Biochemist: The target is a bacterial DUF3303 domain-containing protein: MAQKIYKLFLIKGFTEAWYQLSKEEQTAAMVKVNAALEKVGGQRLALCDSRWASEQWPAFGVEVFPDIEAEQKHIQLLSEFDWFRYLEAMTVLGTEWQPV

The starting nanobody, numbered sequentially along its chain, is: EVQLVESGGGLVQPGGSLRLSCAASGRTESIKAMAWYRQAPGKGRELVAGILRSGSTDYADSVKGRFTISRDNAKNTLYLQMNSLRPEDTAVYYCVAFSRDDYYSPVLALFLDAYWGQGTLVTVSS

Structure prediction before any mutation:
């Protein structure tokens, strides 16, 4: 039985390559980010502005994937348009804790 | 803030055509891009075609040459012309608008607000 995978992502910022994109190119990339998540059946559970509290991590969020294969496919789809060239971030993966 | 109403779905034979429409209302000036997605039973939602405010378009490989996305800015209406339809095009088709307040943090720029329509069913079968 496949376990859901929860991804905490913390965003440090955008790279210089991102800021050199036109506004049109930035918008196109953001649409592709949404498309990749939808294609694998992923869901963004939370998206948080942390600028008021954290100088190092101005944003973070949580995504959930139906299984690890979906999470890995998501990475592949994002890589196809060089997404990781534009973003400095950290991720933590986990499964839902089942207290007894 | 943005409302989307789709129409034009239905039953069609293979090789036929349909035109989907999506009327946008509300704070439409904030829309940066619009798109059509589809979801077949048991599958994830798939981006079919997108259009930027500039008029620039992009298509999924599976529909290139058969589908045409367009937008009438005066009517705030998005269209999808679907030609040479195949059984594998059977799905619920969703209109999506992506918007963002440009005053927000550049770090939050990843996070376009997505507004979804209710979906319209397209069935392609004999």
């Amino acid at each position: 039985m496949a376990q859901k995978i929860y991804k905490l992502f913390l965003i440090k910022g955008f790279t210089e390559a991102w800021y050199q994109l036109s506004k049109e190119e930035q918008t196109a990339a953001m649409v592709k980010v949404n498309a990749a998540l939808e294609k694998v059946g992923g869901q963004r559970l939370a998206l948080c502005d942390s600028r008021w509290a954290s100088e190092q991590w101005p944003a973070f969020g949580v995504e959930v994937f139906p299984d690890i294969e979906a999470e890995q496919k998501h990475i592949q789809l994002l890589s196809e348009f060089d997404w990781f060239r534009y973003l400095e971030a950290m991720t933590v993966l986990g499964t839902e804790w089942q207290p007894v | 803030e943005v409302q989307l109403v789709e129409s034009g779905g239905g039953l069609v034979q293979p090789g036929g055509s349909l035109r989907l429409s999506c009327a946008a209302s509300g704070r439409t000036e904030s829309i940066k891009a619009m798109a059509w997605y589809r979801q077949a039973p048991g599958k994830g939602r798939e981006l079919v075609a997108g259009i930027l405010r500039s008029g620039s378009t992009d298509y999924a490989d599976s529909v290139k040459g058969r589908f045409t996305i367009s937008r009438d800015n005066a009517k705030n209406t998005l269209y999808l012309q679907m030609n040479s339809l195949r059984p594998e095009d059977t799905a619920v088709y969703y209109c999506v608008a992506f918007s963002r307040d440009d005053y927000y943090s550049p770090v939050l720029a990843l996070f376009l607000d997505a507004y979804w329509g209710q979906g319209t069913l397209v069935t392609v079968s004999s």

Structural biologist: All structures and binding effects here are computed predictions, not experimental findings.

Biochemist: What does F111L do?

Structural biologist: It is predicted to diminish binding. Phe111, in the binder's CDR3, rests against the target's Phe9, Ile11 and Leu47. With leucine, the nanobody cannot be placed reliably, so I can only infer that this hydrophobic patch prefers the larger aromatic ring.

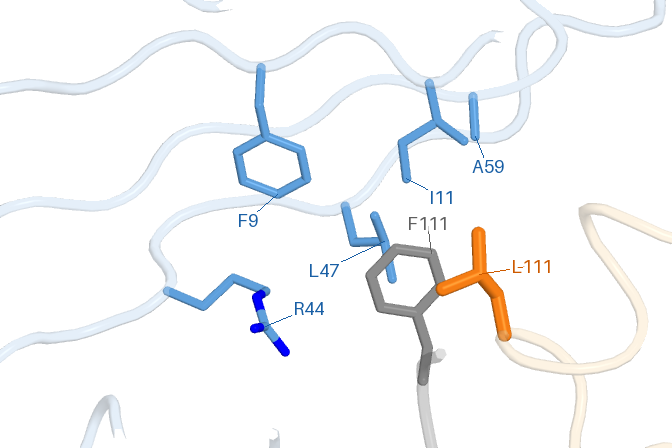
F111L near target Phe9, Ile11 and Leu47, with the old side chain gray, the new one orange and target residues blue. Each close-up shows one of several predicted models, with close polar atoms joined by dashes; the text counts only contacts that most of the models share.

Biochemist: And L52I+F111L?

Structural biologist: That candidate also ranks lower than the start. The binder's Leu52, in CDR2, originally meets target Glu24 and Ala28. Isoleucine there does not rescue F111L, and the uncertain complex leaves its own effect unknown.

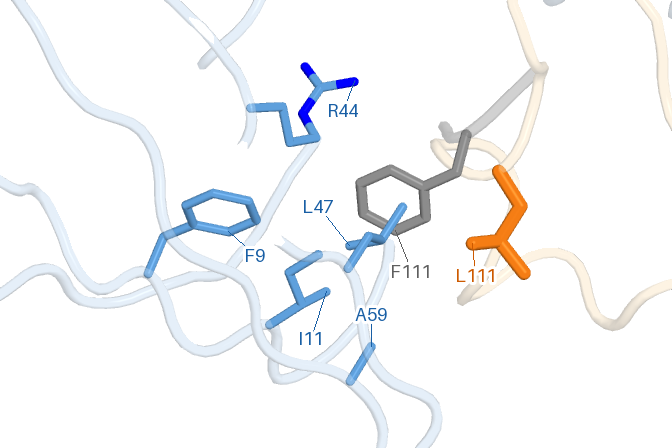
F111L with target Phe9, Ile11, Arg44, Leu47 and Ala59.

Biochemist: What about S105E+L112S, both in CDR3?

Structural biologist: The pair is expected to hurt. Binder Ser105 only grazes target Arg51, while binder Leu112 covers target Met30. Serine probably gives up that hydrophobic contact, but there is no dependable arrangement to inspect, and either substitution could be responsible.

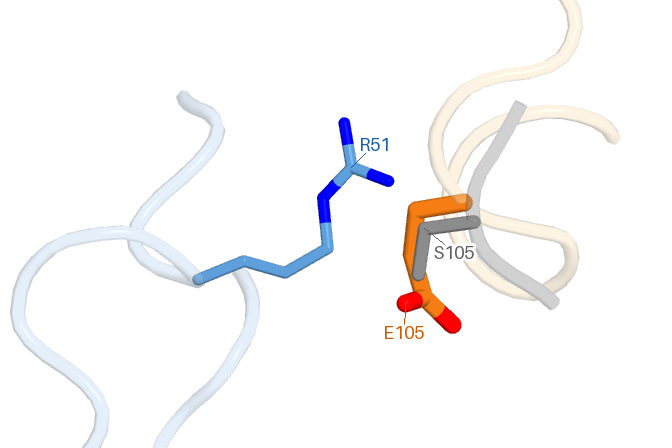
S105E beside target Arg51.

Biochemist: How does S56R fare?

Structural biologist: It gives a poorer predicted binder. Ser56 in CDR2 brushes target Glu24. Arginine might seem a natural partner for that acid, yet the binder's placement becomes uncertain, and the contacts do not explain why.

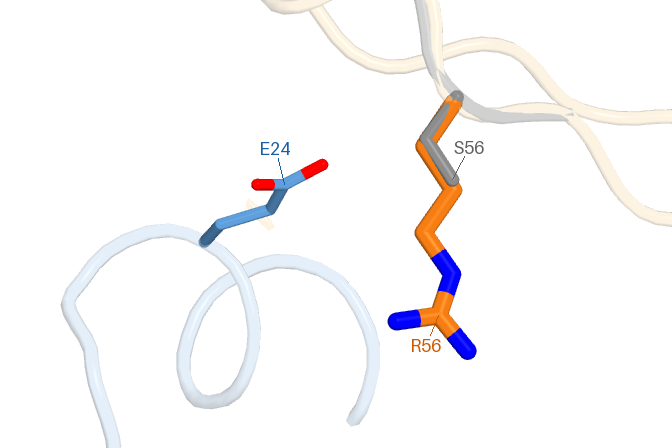
S56R near target Glu24, with the variant superimposed on the earlier design's pose.

Biochemist: What happens with L108H+L112E?

Structural biologist: It ranks lower, so the start remains the incumbent. These CDR3 leucines lie against target Asp49 and Met30, respectively. Making both polar may cost nonpolar packing, though the new complex is too uncertain to confirm that.

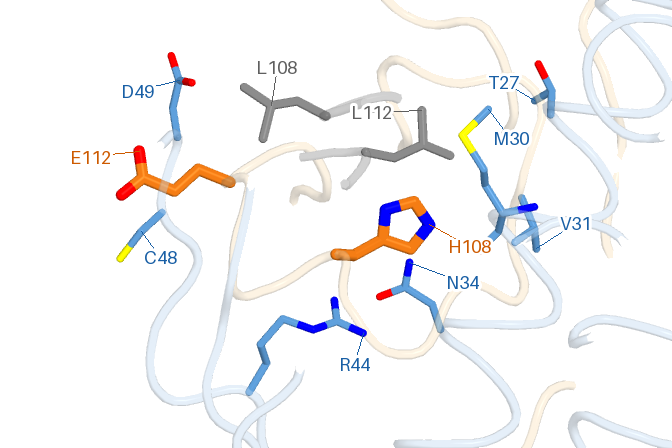
L108H+L112E overlaid on the earlier pose, near target Met30, Asn34 and Asp49.

Biochemist: And D102E?

Structural biologist: It ranks about level, and the incumbent stays. Neither acid at this CDR3 position makes a lasting target contact. Elsewhere, binder Leu110 trades target Ile11 for Trp18, and binder Phe111 loses target Phe9, with no evident net effect.

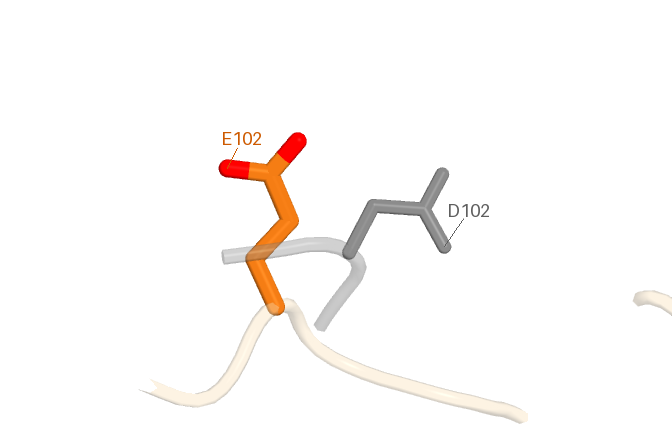
D102E, with no target residue near enough to be drawn.

Biochemist: What does S105N+L110F do?

Structural biologist: It is predicted to boost binding greatly and becomes the incumbent. Where serine only grazed target Arg51, binder Asn105 lies against Arg51 and Asp49, hydrogen-bonding to the target's Asp49 and Pro58 backbone. Binder Leu110 touched target Ile11, Phe14, Trp83 and Leu87; phenylalanine keeps Phe14 and exchanges the others for Trp18, Tyr19 and Gln26. Binder Leu108 also gains target Ala59, and binder Phe111 swaps target Phe9 for Phe14. An amide reaching polar partners and a ring joining an aromatic cluster both seem favorable, but their shares cannot be separated here.

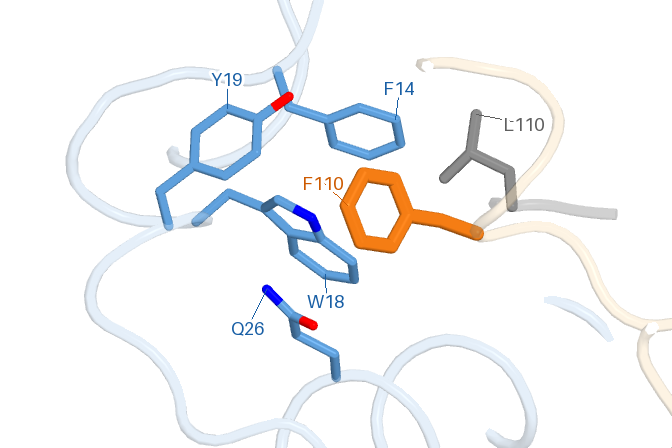
L110F among target Phe14, Trp18, Tyr19 and Gln26, with the old binder superimposed on the new pose.

Biochemist: From there, what about V107L+A109S?

Structural biologist: That candidate ranks far lower, with no trustworthy placement. In CDR3, Val107 nestles among target Ile11, Phe14, Pro58 and Ala59, whereas Ala109 has no consistent partner. Leucine's shape may fit poorly, or serine may disturb the loop.

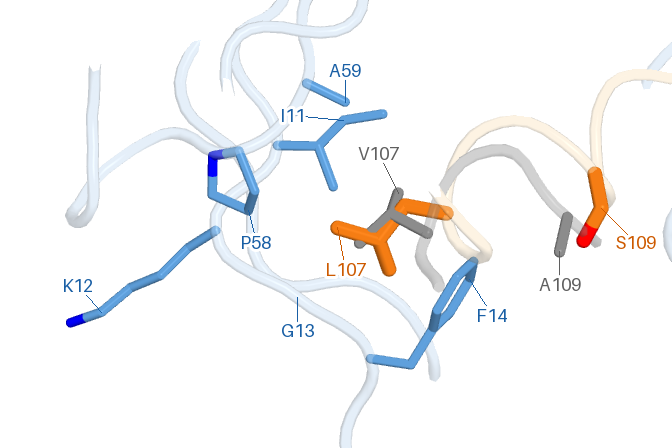
V107L+A109S near target Ile11, Phe14, Pro58 and Ala59.

Biochemist: And Y104D?

Structural biologist: It is expected to help and is carried forward. Tyr104 in CDR3 only skims target Asp49 and Arg51. Aspartate forms a salt bridge with that arginine and hydrogen-bonds to it through its own backbone. Those gains apparently outweigh the nearby negative charge of target Asp49 and the loss of binder Asn105's packing against it.

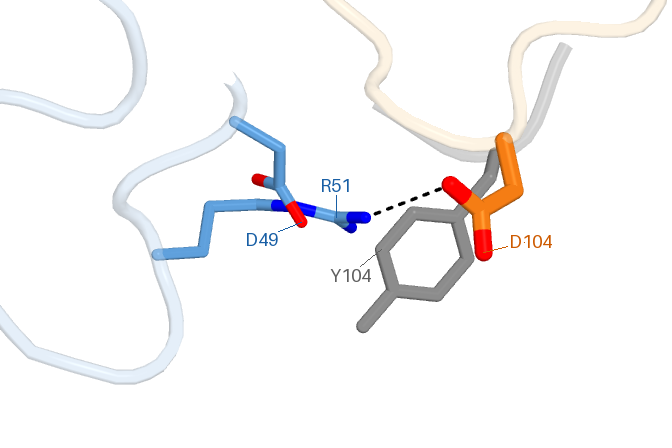
Y104D beside target Asp49 and Arg51.

Biochemist: How does V107W+F111K compare?

Structural biologist: It is a much poorer predicted binder. Binder Phe111 contacted target Ile11, Phe14, Met30, Arg44 and Leu47; lysine holds none of them, plausibly because burying its charge is costly. Binder Trp107 leaves target Ile11 and Phe14 and lies against Arg51, Pro58 and Ala59, while binder Asp104 and Asn105 each lose a hydrogen bond. New contacts, including a hydrogen bond from binder Arg100 to target Thr27, do not compensate.

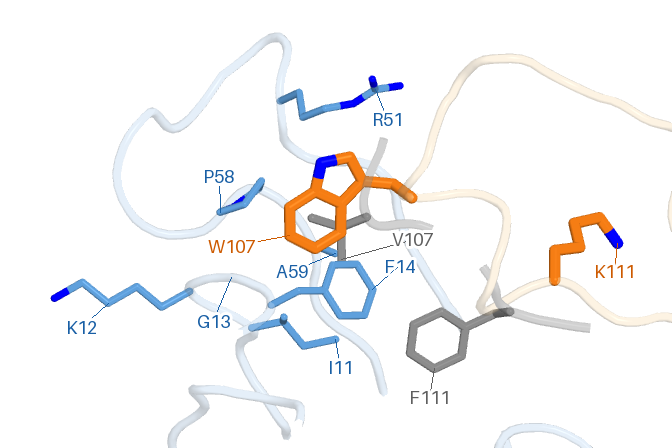
V107W+F111K with target Ile11, Phe14, Arg51 and Pro58.

Biochemist: What about L52W+N105E?

Structural biologist: It is predicted to diminish binding sharply, leaving the complex unresolved. Tryptophan may crowd target Glu24, Thr27 and Ala28, where leucine sat. Glutamate's charged side chain cannot donate asparagine's hydrogen bonds and could repel target Asp49. Either might explain the drop.

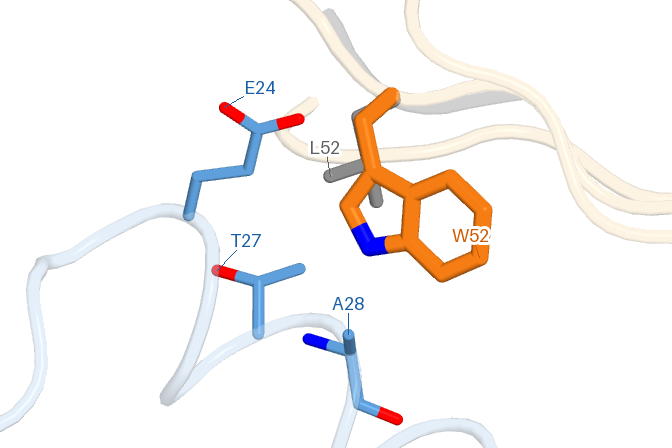
L52W near target Glu24, Thr27 and Ala28.

Biochemist: And D104Y+N105S, restoring the starting residues there?

Structural biologist: It ranks far lower. The salt bridge and hydrogen bonds from these positions vanish: binder Tyr104 has no steady partner, and Ser105 merely leans on target Arg51. Since L110F is still present, that substitution alone cannot account for the incumbent's standing.

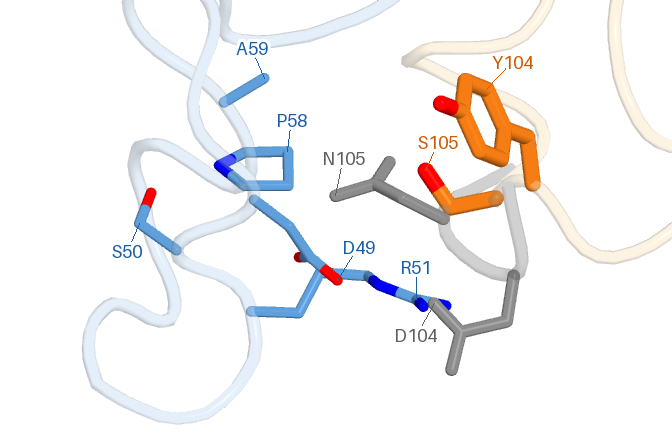
D104Y+N105S near target Asp49, Arg51 and Pro58.

Biochemist: What does L52F+N105S do?

Structural biologist: It is expected to hurt. Binder Phe52 meets the same target residues as leucine: Glu24, Thr27 and Ala28. Serine, however, loses the hydrogen bonds to target Asp49 and Pro58, and binder Val107 slips off target Phe14. That suggests N105S is the costly change.

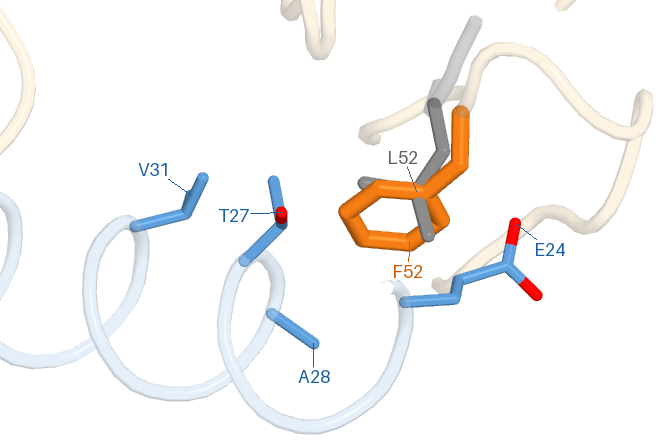
L52F with target Glu24, Thr27, Ala28 and Val31.

Biochemist: How about F98Y+V107I?

Structural biologist: It is a better predicted binder and the new incumbent. Tyr98 in CDR3 keeps phenylalanine's contacts with target Val31 and Asn34. Binder Ile107 retains target Ile11, Phe14 and Pro58 and adds Gly13. Unlike leucine or tryptophan, isoleucine extends valine while preserving its beta branching, which may fill the site better, although neither substitution is isolated.

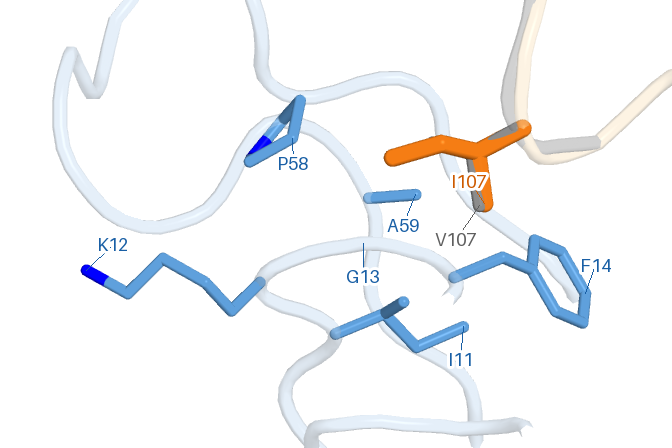
V107I among target Ile11, Gly13, Phe14 and Pro58.

Biochemist: What does S56R do in this background?

Structural biologist: Predicted binding is essentially unchanged, so it is not kept. Arginine rests against target Glu24, which serine only brushed, but forms no salt bridge. The earlier penalty evidently depends on the surrounding sequence.

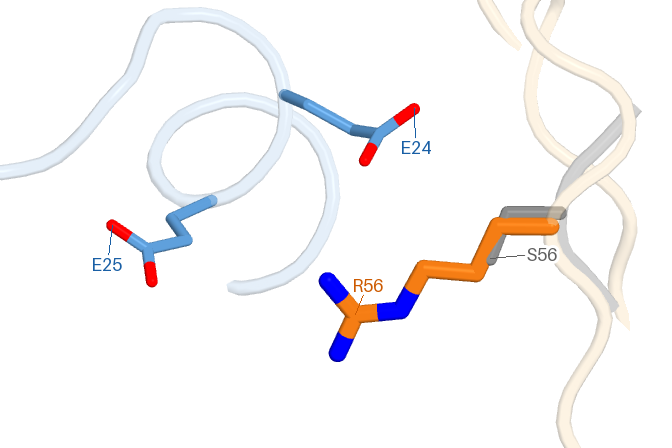
S56R beside target Glu24 and Glu25.

Biochemist: And A33V+L52F?

Structural biologist: It ranks about the same, and the incumbent stands. Val33 in CDR1 settles against target Val31, which alanine hardly reached, and binder Phe52 adds target Thr27 to Glu24 and Ala28. Binder Leu112 loses its backbone hydrogen bond to target Asn34, perhaps offsetting the extra packing.

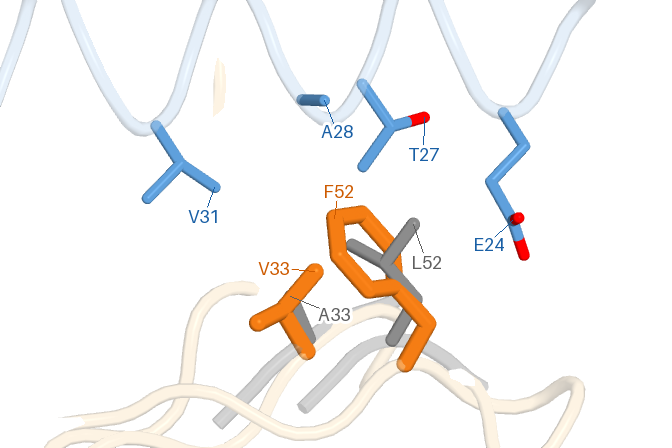
A33V+L52F near target Glu24, Thr27, Ala28 and Val31.

Biochemist: Which design is best overall?

Structural biologist: The one carrying F98Y+Y104D+S105N+V107I+L110F, which ranks far higher than the start and has a confidently modelled interface: EVQLVESGGGLVQPGGSLRLSCAASGRTESIKAMAWYRQAPGKGRELVAGILRSGSTDYADSVKGRFTISRDNAKNTLYLQMNSLRPEDTAVYYCVAYSRDDYDNPILAFFLDAYWGQGTLVTVSS

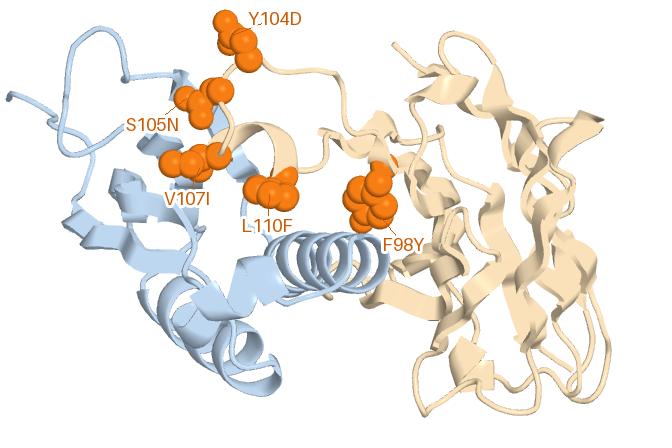
The final complex, with the target pale blue, the binder pale orange and side chains that differ from the start as orange spheres.

Biochemist: What does this target want from a binder?

Structural biologist: The predictions favor a CDR3 that combines polar anchoring with hydrophobic packing. The polar part uses an acid at binder position 104 for target Arg51 and a neutral amide at 105 for target Asp49 and the Pro58 backbone. The hydrophobic part uses a beta-branched residue at 107 and phenylalanines at 110 and 111, all around target Phe14, with leucines at 108 and 112 and an aromatic ring at 98.

Outside CDR3, binder Leu52 and Ser54 meet target Glu24, while the unvaried framework residues Tyr37, Arg45, Leu47 and Trp116 hold the target helix around Ala35 and Glu38. Extra bulk at binder positions 33, 52 and 56 shows no predicted benefit. The predictions argue against losing the ring at 111 and, judging from paired substitutions, against serine or glutamate at 105, leucine or tryptophan at 107, and polar residues at 108 and 112.